# A helical minibinder against an ABM domain protein

The starting design was a helical minibinder of 86 residues, which laid its first two helices against an ABM domain-containing protein from Chloroflexota.

Target sequence, possibly one domain of the full protein: MICYTTTFLAVPGFEKEVMTILREHVKQSKKEQGLIASQAYRSETEPRRFFVYHVFTDSADNDVRRATKFYGEYILASLHGMFDTESLLMDRYQPITEVDSRHLKTTGA

Starting binder sequence: MSFFEKGFRKAVSRAERLMEEGDYKKAIQLIKNALESSKEVFIERFGKDGEKLINLAKELKSLNSDEEIKKAMDEVFELLDKALSQ

Co-folded model of the target and the binder:
């Protein structure tokens, strides 16, 4: 299991379009085989800064190529012209905790 | 279609929509940003057509007449479609 992170500054005036694209991207990414989770966020202190992460099932190096293509096609291609490319930071994280279902509510049995 | 071409086709579609909505400044900015962020790849891949696109994009922000902007953007869209169809 591996988490890929992406952060960037939207070009001034394109923040709303970036939000729309990221919402659609996250929605459509649920169909991607091997993708466990994805979320997109807008910075509270830098309103042009966005953060996106994707968690994939595999941590093997053969999935790096798949993840790179996924990021290229679904984030960078879709946002082309709307973010400051010099602000782009991408990184990779190994999980230190497991995904769980602790958010399940018990009905009081 | 390559990732590079897919990104440009999406940018073109968005810019065409902005032109249809009358938001010429935003359409120009989008195309300029898209070309500038990958201009070295464009020049390397498309030669003289790529240089023409980069030069045309540099001149877009100096246009003040809607008619001049529409004409220039139509030329940009034609050149991009030609370049990306190779």
């Amino acid at each position: 299991m591996i988490c890929y992170t992406t952060t960037f500054l939207a070009v001034p005036g394109f923040e709303k379009e970036v939000m729309t694209i990221l919402r659609e991207h996250v929605k459509q990414s649920k169909k991607e085989q091997g993708l466990i989770a994805s979320q997109a966020y807008r910075s509270e202190t830098e309103p042009r800064r966005f953060f996106v992460y994707h968690v994939f099932t595999d941590s093997a190096d053969n999935d790096v190529r798949r993840a790179t293509k996924f990021y290229g096609e679904y984030i960078l291609a879709s946002l082309h012209g709307m973010f400051d490319t010099e602000s782009l930071l991408m990184d990779r994280y190994q999980p230190i905790t497991e995904v769980d279902s602790r958010h399940l509510k018990t009905t009081g049995a | 279609m390559s990732f590079f071409e897919k990104g440009f086709r999406k940018a073109v579609s968005r810019a065409e929509r902005l032109m249809e909505e009358g938001d010429y400044k935003k359409a120009i900015q989008l195309i300029k940003n898209a070309l500038e962020s990958s201009k070295e790849v464009f020049i390397e891949r498309f030669g003289k057509d790529g240089e023409k696109l980069i030069n045309l994009a540099k001149e877009l922000k100096s246009l003040n007449s809607d008619e001049e902007i529409k004409k220039a953007m139509d030329e940009v869209f034609e050149l991009l479609d030609k370049a990306l169809s190779q």

Every structure here was predicted, and every verdict on binding was drawn from those predictions, not from measurement.

The binder's first helix followed a helical stretch of the target into the next loop. Its Phe3 rested against target Gly72, Glu73, Leu76 and Ala77, Lys6 formed a salt bridge with target Glu73, and Phe8 met target His80. Lys10 and Arg14 both hydrogen-bonded to target Ser78. On the binder's second helix, Lys26, Gln29 and Leu30 gathered around target Phe14, while Asn33 and Ala34 hydrogen-bonded to target Gly81 and His80, respectively.

Each round mutated the binder that was the running best and was judged against it.

## 1. Gly7 to Gln and Arg14 to Leu

Gly7 only grazed target Ala77 and His80, whereas Arg14 lay against target Ile21 and Met82 and hydrogen-bonded to the Ser78 backbone. Replacing them with glutamine and leucine was computed to be strongly unfavorable, and the starting design was kept. The variant could not be placed reliably on the target. A leucine side chain cannot supply that hydrogen bond, but either mutation could have been responsible.

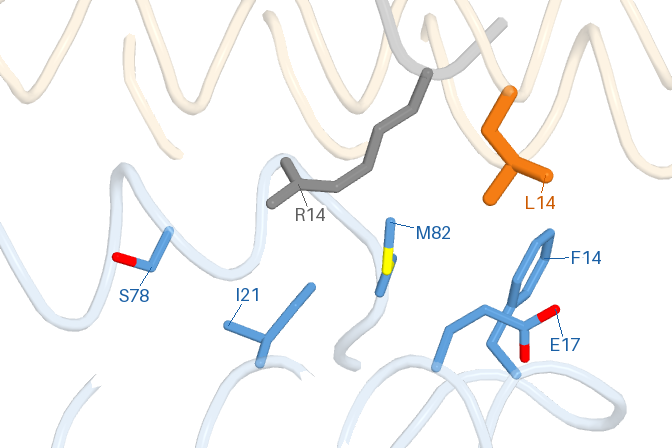
Arg14 to Leu, with the old side chain in gray, the new one in orange, and target Phe14, Glu17, Ile21, Ser78 and Met82 in blue. Each close-up shows one of several predicted models, with close polar atoms joined by dashes; only those that persist from model to model count as bonds in the text.

## 2. Ser37 to Leu

Ser37, in a binder loop at the fringe of target His80 and Thr85, became leucine. The mutation was computed to be unfavorable and was dropped. No dependable binding arrangement emerged, possibly because a small polar residue suited the loop better than a bulky hydrophobic one.

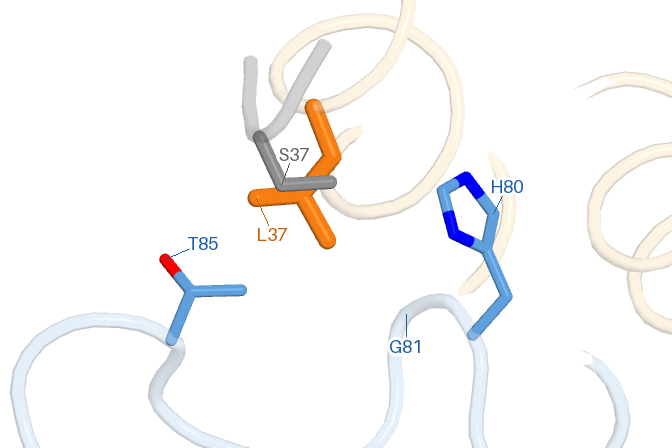
Ser37 to Leu beside target His80, Gly81 and Thr85.

## 3. Phe3 to Tyr, Phe8 to Trp and Leu30 to Tyr

Three packing residues were enlarged: Phe3 on the target helix around Glu73, Phe8 on target His80, and Leu30 on target Phe14 and Gly81. Together the mutations were computed to be highly unfavorable, and none was kept. The binder's position became uncertain. Crowding was a plausible cause, though it could not be traced to one site.

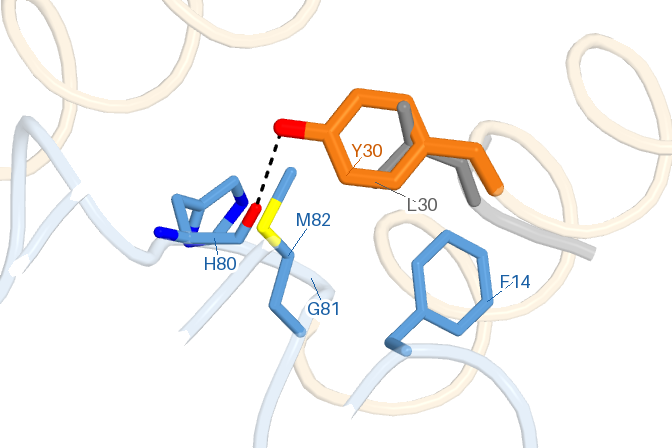
Leu30 to Tyr among target Phe14, His80, Gly81 and Met82.

## 4. Gly7 to Ser

Serine replaced Gly7, which had scarcely reached target Ala77 and His80. The computed effect was essentially neutral, so glycine stayed. Ser7 packed against both residues, suggesting that there was room for a side chain but little to gain from this one.

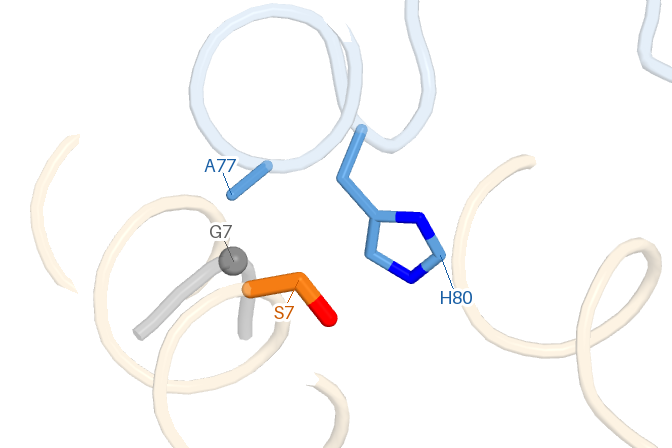
Gly7 to Ser facing target Ala77 and His80.

## 5. Arg14 to Asn and Lys26 to Trp

Arg14 spanned target Ile21, Ser78 and Met82. Lys26 hydrogen-bonded to the backbone of target Gly13, leaned on Phe14 and formed a salt bridge with Glu17. Their mutation to asparagine and tryptophan was computed to be very unfavorable and was discarded. No trustworthy complex was predicted. Tryptophan lacks the charge that paired with Glu17, a likely cost, although its effect was not isolated.

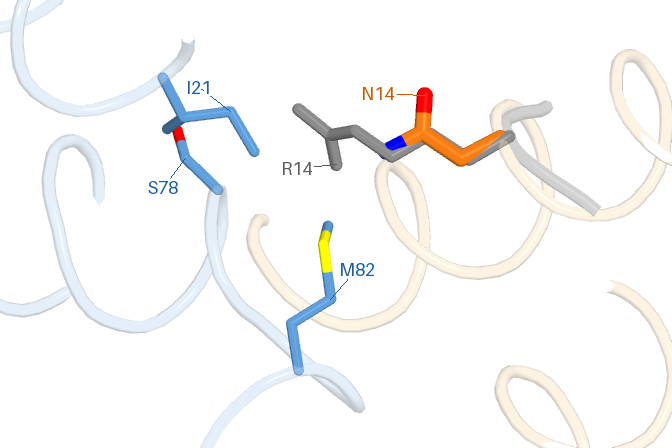
Arg14 to Asn, overlaid on the earlier design's pose, with target Ile21, Ser78 and Met82.

## 6. Arg14 to Val

Arg14, with its packing on target Ile21 and Met82 and its bond to the Ser78 backbone, was changed alone to valine. This was computed to be favorable, and the variant became the running best.

Val14 kept only the Met82 contact. Binder Lys10 gave up its hydrogen bond to target Ser78 and settled against Ile21, while binder Phe3 lost touch with target Leu76. A compact nonpolar group may have suited the methionine, at less cost in flexibility than pinning down a long arginine.

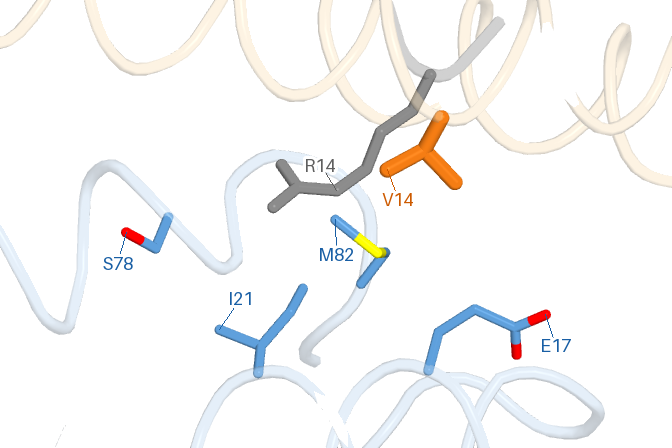
Arg14 to Val near target Glu17, Ile21, Ser78 and Met82.

## 7. Asn33 to Ser

Asn33, which touched target Gly81 and hydrogen-bonded to its backbone, was shortened to serine. The computed result was unfavorable, and asparagine was retained. Ser33 kept the touch but not the bond, and binder Ala34 stopped packing against target His80. Serine was probably too short to reach the backbone as the amide had.

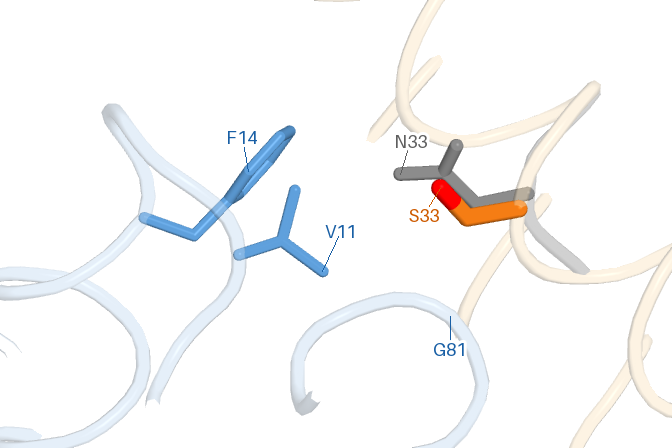
Asn33 to Ser with target Val11, Phe14 and Gly81.

## 8. Phe3 to Gly, Gly7 to Asn and Phe8 to Leu

In the running best, Phe3 covered target Gly72 and Glu73, Gly7 skimmed target Ala77 and His80, and Phe8 rested on that histidine. The triple mutation was computed to be strongly unfavorable and was set aside. The binder had no well-defined placement. Removing two aromatic rings may have stripped away too much packing surface.

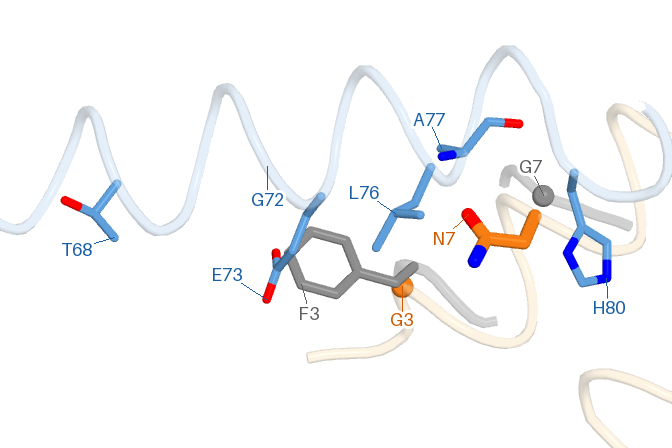
Gly7 to Asn and Phe3 to Gly opposite target Gly72, Glu73, Leu76, Ala77 and His80.

## 9. Arg17 to Lys and Leu30 to Phe

Arg17 had no lasting contact with the target, while Leu30 by now nestled against target Phe14, Gly81 and Met82. Lysine and phenylalanine in their places were computed to be highly unfavorable, leaving the running best unchanged. The prediction gave no reliable complex. Since the first exchange was conservative, suspicion fell on the ring at position 30, echoing round 3.

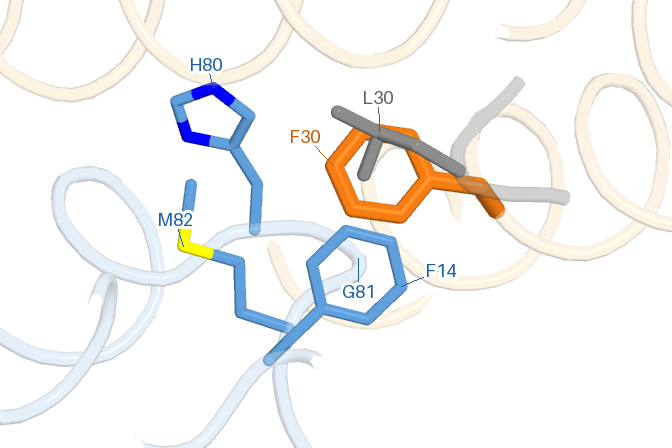
Leu30 to Phe amid target Phe14, His80, Gly81 and Met82.

## 10. Arg17 to Pro

Arg17, still without a consistent target partner, became proline. The mutation was computed to make little difference and was not adopted. Pro17 likewise made no stable contact. Proline usually strains a helix, but no penalty was apparent here.

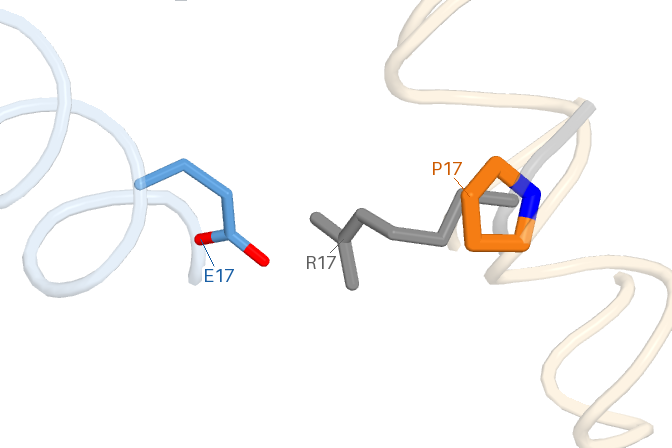
Arg17 to Pro with target Glu17.

## 11. Phe3 to Tyr, Gly7 to Lys and Val14 to Asn

Before these mutations, Phe3 lay on target Gly72 and Glu73, Gly7 hardly met target Ala77 and His80, and Val14 touched target Met82. The combination was computed to be favorable, and all three were carried forward.

Tyr3 packed against Glu73 and Ala77, and Lys7 against Ala77 and His80. Asn14 held on to Met82 and restored the hydrogen bond to the target's Ser78 backbone. Binder Lys6 gained contact with target Tyr74, and binder Lys10 moved from target Ile21 to Ala77. The first helix may have become better seated, though no single mutation could be credited. Tyr3 and Asn14 had both appeared in rejected variants, a reminder that a poor combination does not condemn each member.

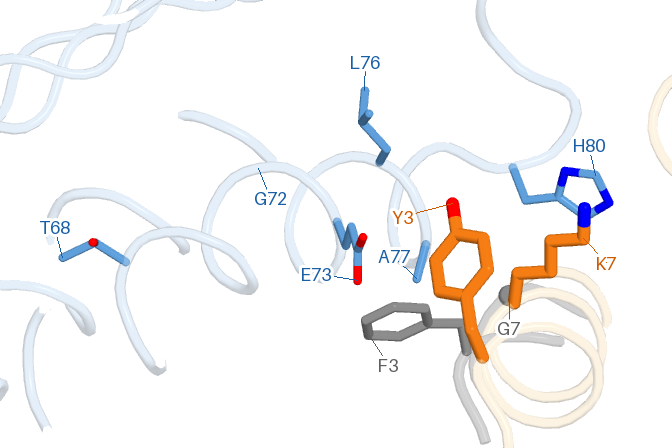
Phe3 to Tyr and Gly7 to Lys along target Gly72, Glu73, Leu76, Ala77 and His80.

## 12. Lys10 to Trp and Asn14 to Leu

Lys10 rested on target Ala77 and Ser78, and Asn14 engaged the Ser78 backbone and Met82. Substituting tryptophan and leucine was computed to be very unfavorable, so neither was kept. Trp10 touched only Ser78, and Leu14 only Met82. The lost hydrogen bond may have mattered, but valine had done well without it, so the bulk of tryptophan or the shape of leucine may also have counted.

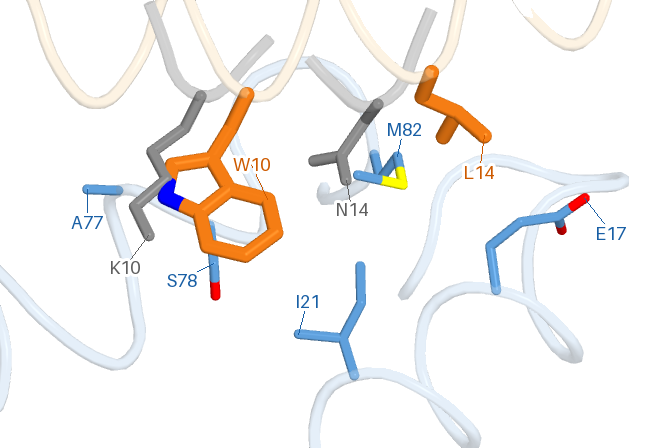
Lys10 to Trp and Asn14 to Leu near target Ile21, Ala77, Ser78 and Met82.

## 13. Lys26 to Glu

Glutamate replaced Lys26, the partner of target Gly13, Phe14 and Glu17. The charge reversal was computed to be strongly unfavorable and was rejected. No convincing pose remained. A carboxylate would be expected to repel Glu17 and could not donate a hydrogen bond to the Gly13 backbone.

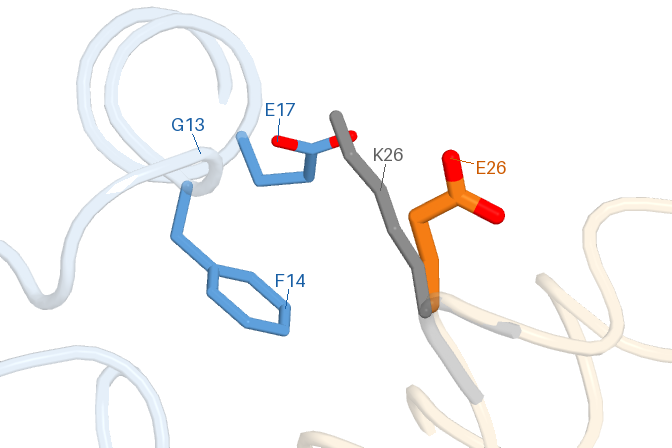
Lys26 to Glu, superimposed on the earlier design's pose, with target Gly13, Phe14 and Glu17.

## 14. Leu18 to Arg and Leu30 to Ile

Leu18 only brushed target Phe14 and Glu17, while Leu30 sat against target Phe14, Gly81 and Met82. The pair of mutations was computed to be unfavorable, and both leucines stayed.

Arg18 made a salt bridge with Glu17, and Ile30 kept Phe14 and Met82 but not Gly81. Binder Lys10 also gained a hydrogen bond to target Ser78, and binder Ser37 packed against target Thr85. These additions did not explain the decline. Isoleucine, which branches close to the backbone, may have fitted less well.

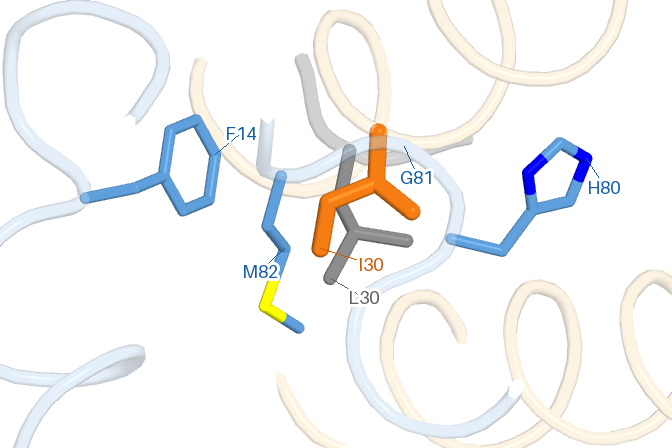
Leu30 to Ile beside target Phe14, His80, Gly81 and Met82.

## 15. Lys10 to His and Leu30 to Gln

Histidine replaced Lys10 over target Ala77 and Ser78, and glutamine replaced Leu30 at target Phe14, Gly81 and Met82. The computed outcome was highly unfavorable, and the running best stood. The binder could not be positioned with confidence. A polar amide was probably a poor match for phenylalanine and methionine, although histidine may have contributed.

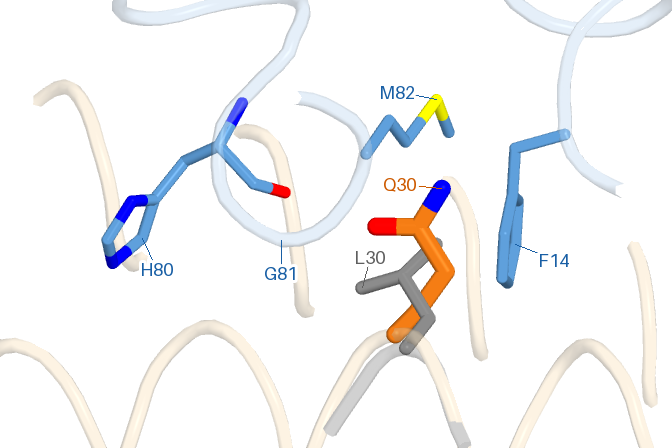
Leu30 to Gln, placed on the earlier design's pose, with target Phe14, His80, Gly81 and Met82.

## 16. Tyr3 to Phe and Leu30 to Val

Tyr3, on target Glu73 and Ala77, reverted to phenylalanine, and Leu30, on target Phe14, Gly81 and Met82, shrank to valine. This was computed to be very unfavorable and went no further. Phe3 retained only Ala77, and Val30 no longer reached Gly81. Valine branches as isoleucine does, again hinting at a preference for leucine's shape, but the missing tyrosine hydroxyl could also have mattered.

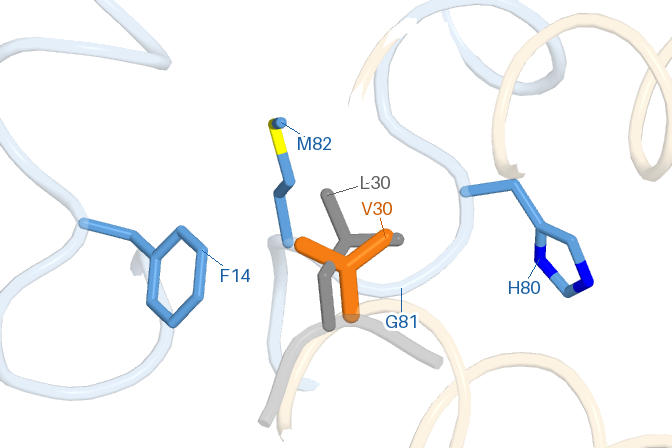
Leu30 to Val facing target Phe14, His80, Gly81 and Met82.

## 17. Glu20 to Lys

Glu20, which had no persistent target contact, became lysine. The change was computed to be about neutral and was not retained. Lys20 found no partner either, and a renewed hydrogen bond from binder Lys10 to target Ser78 brought no evident benefit.

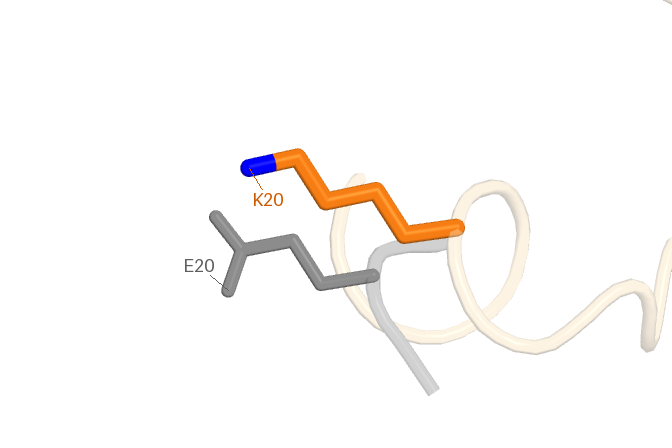
Glu20 to Lys, with no target residue near enough to be drawn.

## 18. Ala11 to Val and Asn33 to Asp

Ala11 made glancing contact with target His80, and Asn33 hydrogen-bonded to the backbone of target Gly81. Valine and aspartate here were computed to be strongly unfavorable and were discarded. No clear binding mode survived. Aspartate lacks asparagine's hydrogen-bond donor, an explanation consistent with round 7, though valine may also have crowded His80.

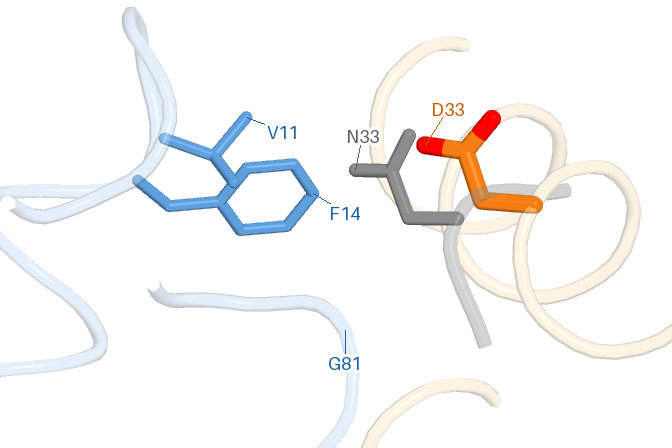
Asn33 to Asp near target Val11, Phe14 and Gly81.

## 19. Lys10 to Ala and Arg45 to Gln

Lys10 packed against target Ala77 and Ser78, while Arg45, on the third helix, had no regular contact with the target. Their replacement by alanine and glutamine was computed to be favorable, giving a new running best. Ala10 merely grazed Ala77 and Ser78, and Gln45 remained unengaged. The contacts did not account for the gain, although alanine's strong helix preference may have helped.

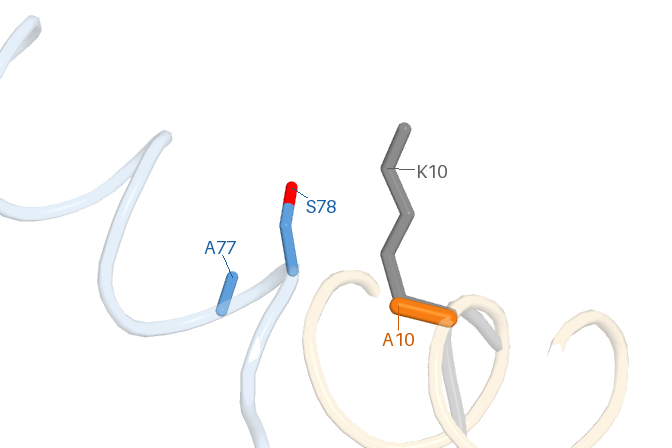
Lys10 to Ala opposite target Ala77 and Ser78.

## The final design

The best design overall came from round 19: MSYFEKKFRAAVSNAERLMEEGDYKKAIQLIKNALESSKEVFIEQFGKDGEKLINLAKELKSLNSDEEIKKAMDEVFELLDKALSQ

It carried Phe3 to Tyr, Gly7 to Lys, Lys10 to Ala, Arg14 to Asn and Arg45 to Gln. It was computed to be far more favorable than the start, and its interface was predicted with confidence.

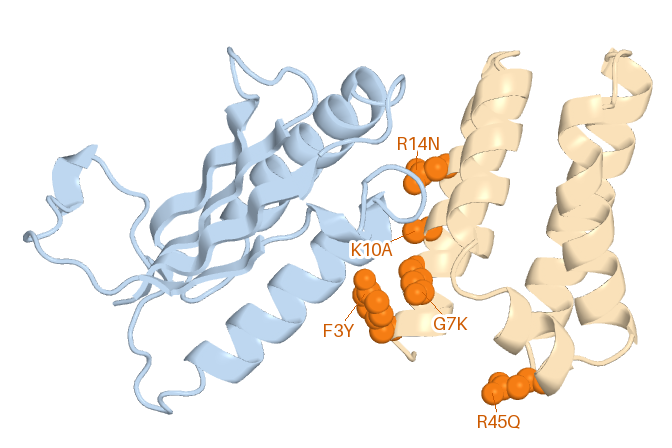
The whole final complex, with the target in pale blue, the binder in pale orange and the side chains that differ from the start as orange spheres.

## What this target wants from a binder

On the binder's second helix, the predictions favored the original residues. Position 26 suited a positively charged lysine, reaching target Glu17 and the Gly13 backbone, and position 33 an asparagine, bonding to the target's Gly81 backbone. Single mutations supported both preferences. Leu30 packed against target Phe14 and Met82, flanked by binder Gln29 on Phe14 and Ala34 on target His80. Every aromatic, polar or beta-branched replacement at position 30 fared worse, though always alongside another mutation.

On the first helix, the predictions favored a combination of aromatic Tyr3 and Phe8 with the long chain of Lys7, covering target Glu73, Ala77 and His80. Alanine sufficed at position 10, and a compact valine or asparagine served at position 14 against target Met82, with asparagine also bonding to the Ser78 backbone.

The predictions argued most directly against a negative charge at position 26, a shortened side chain at 33 and leucine at loop position 37. Mixed mutations also cast doubt on leucine at 14 and tryptophan at 10, while single changes at the unengaged positions 17 and 20 offered no computed gain.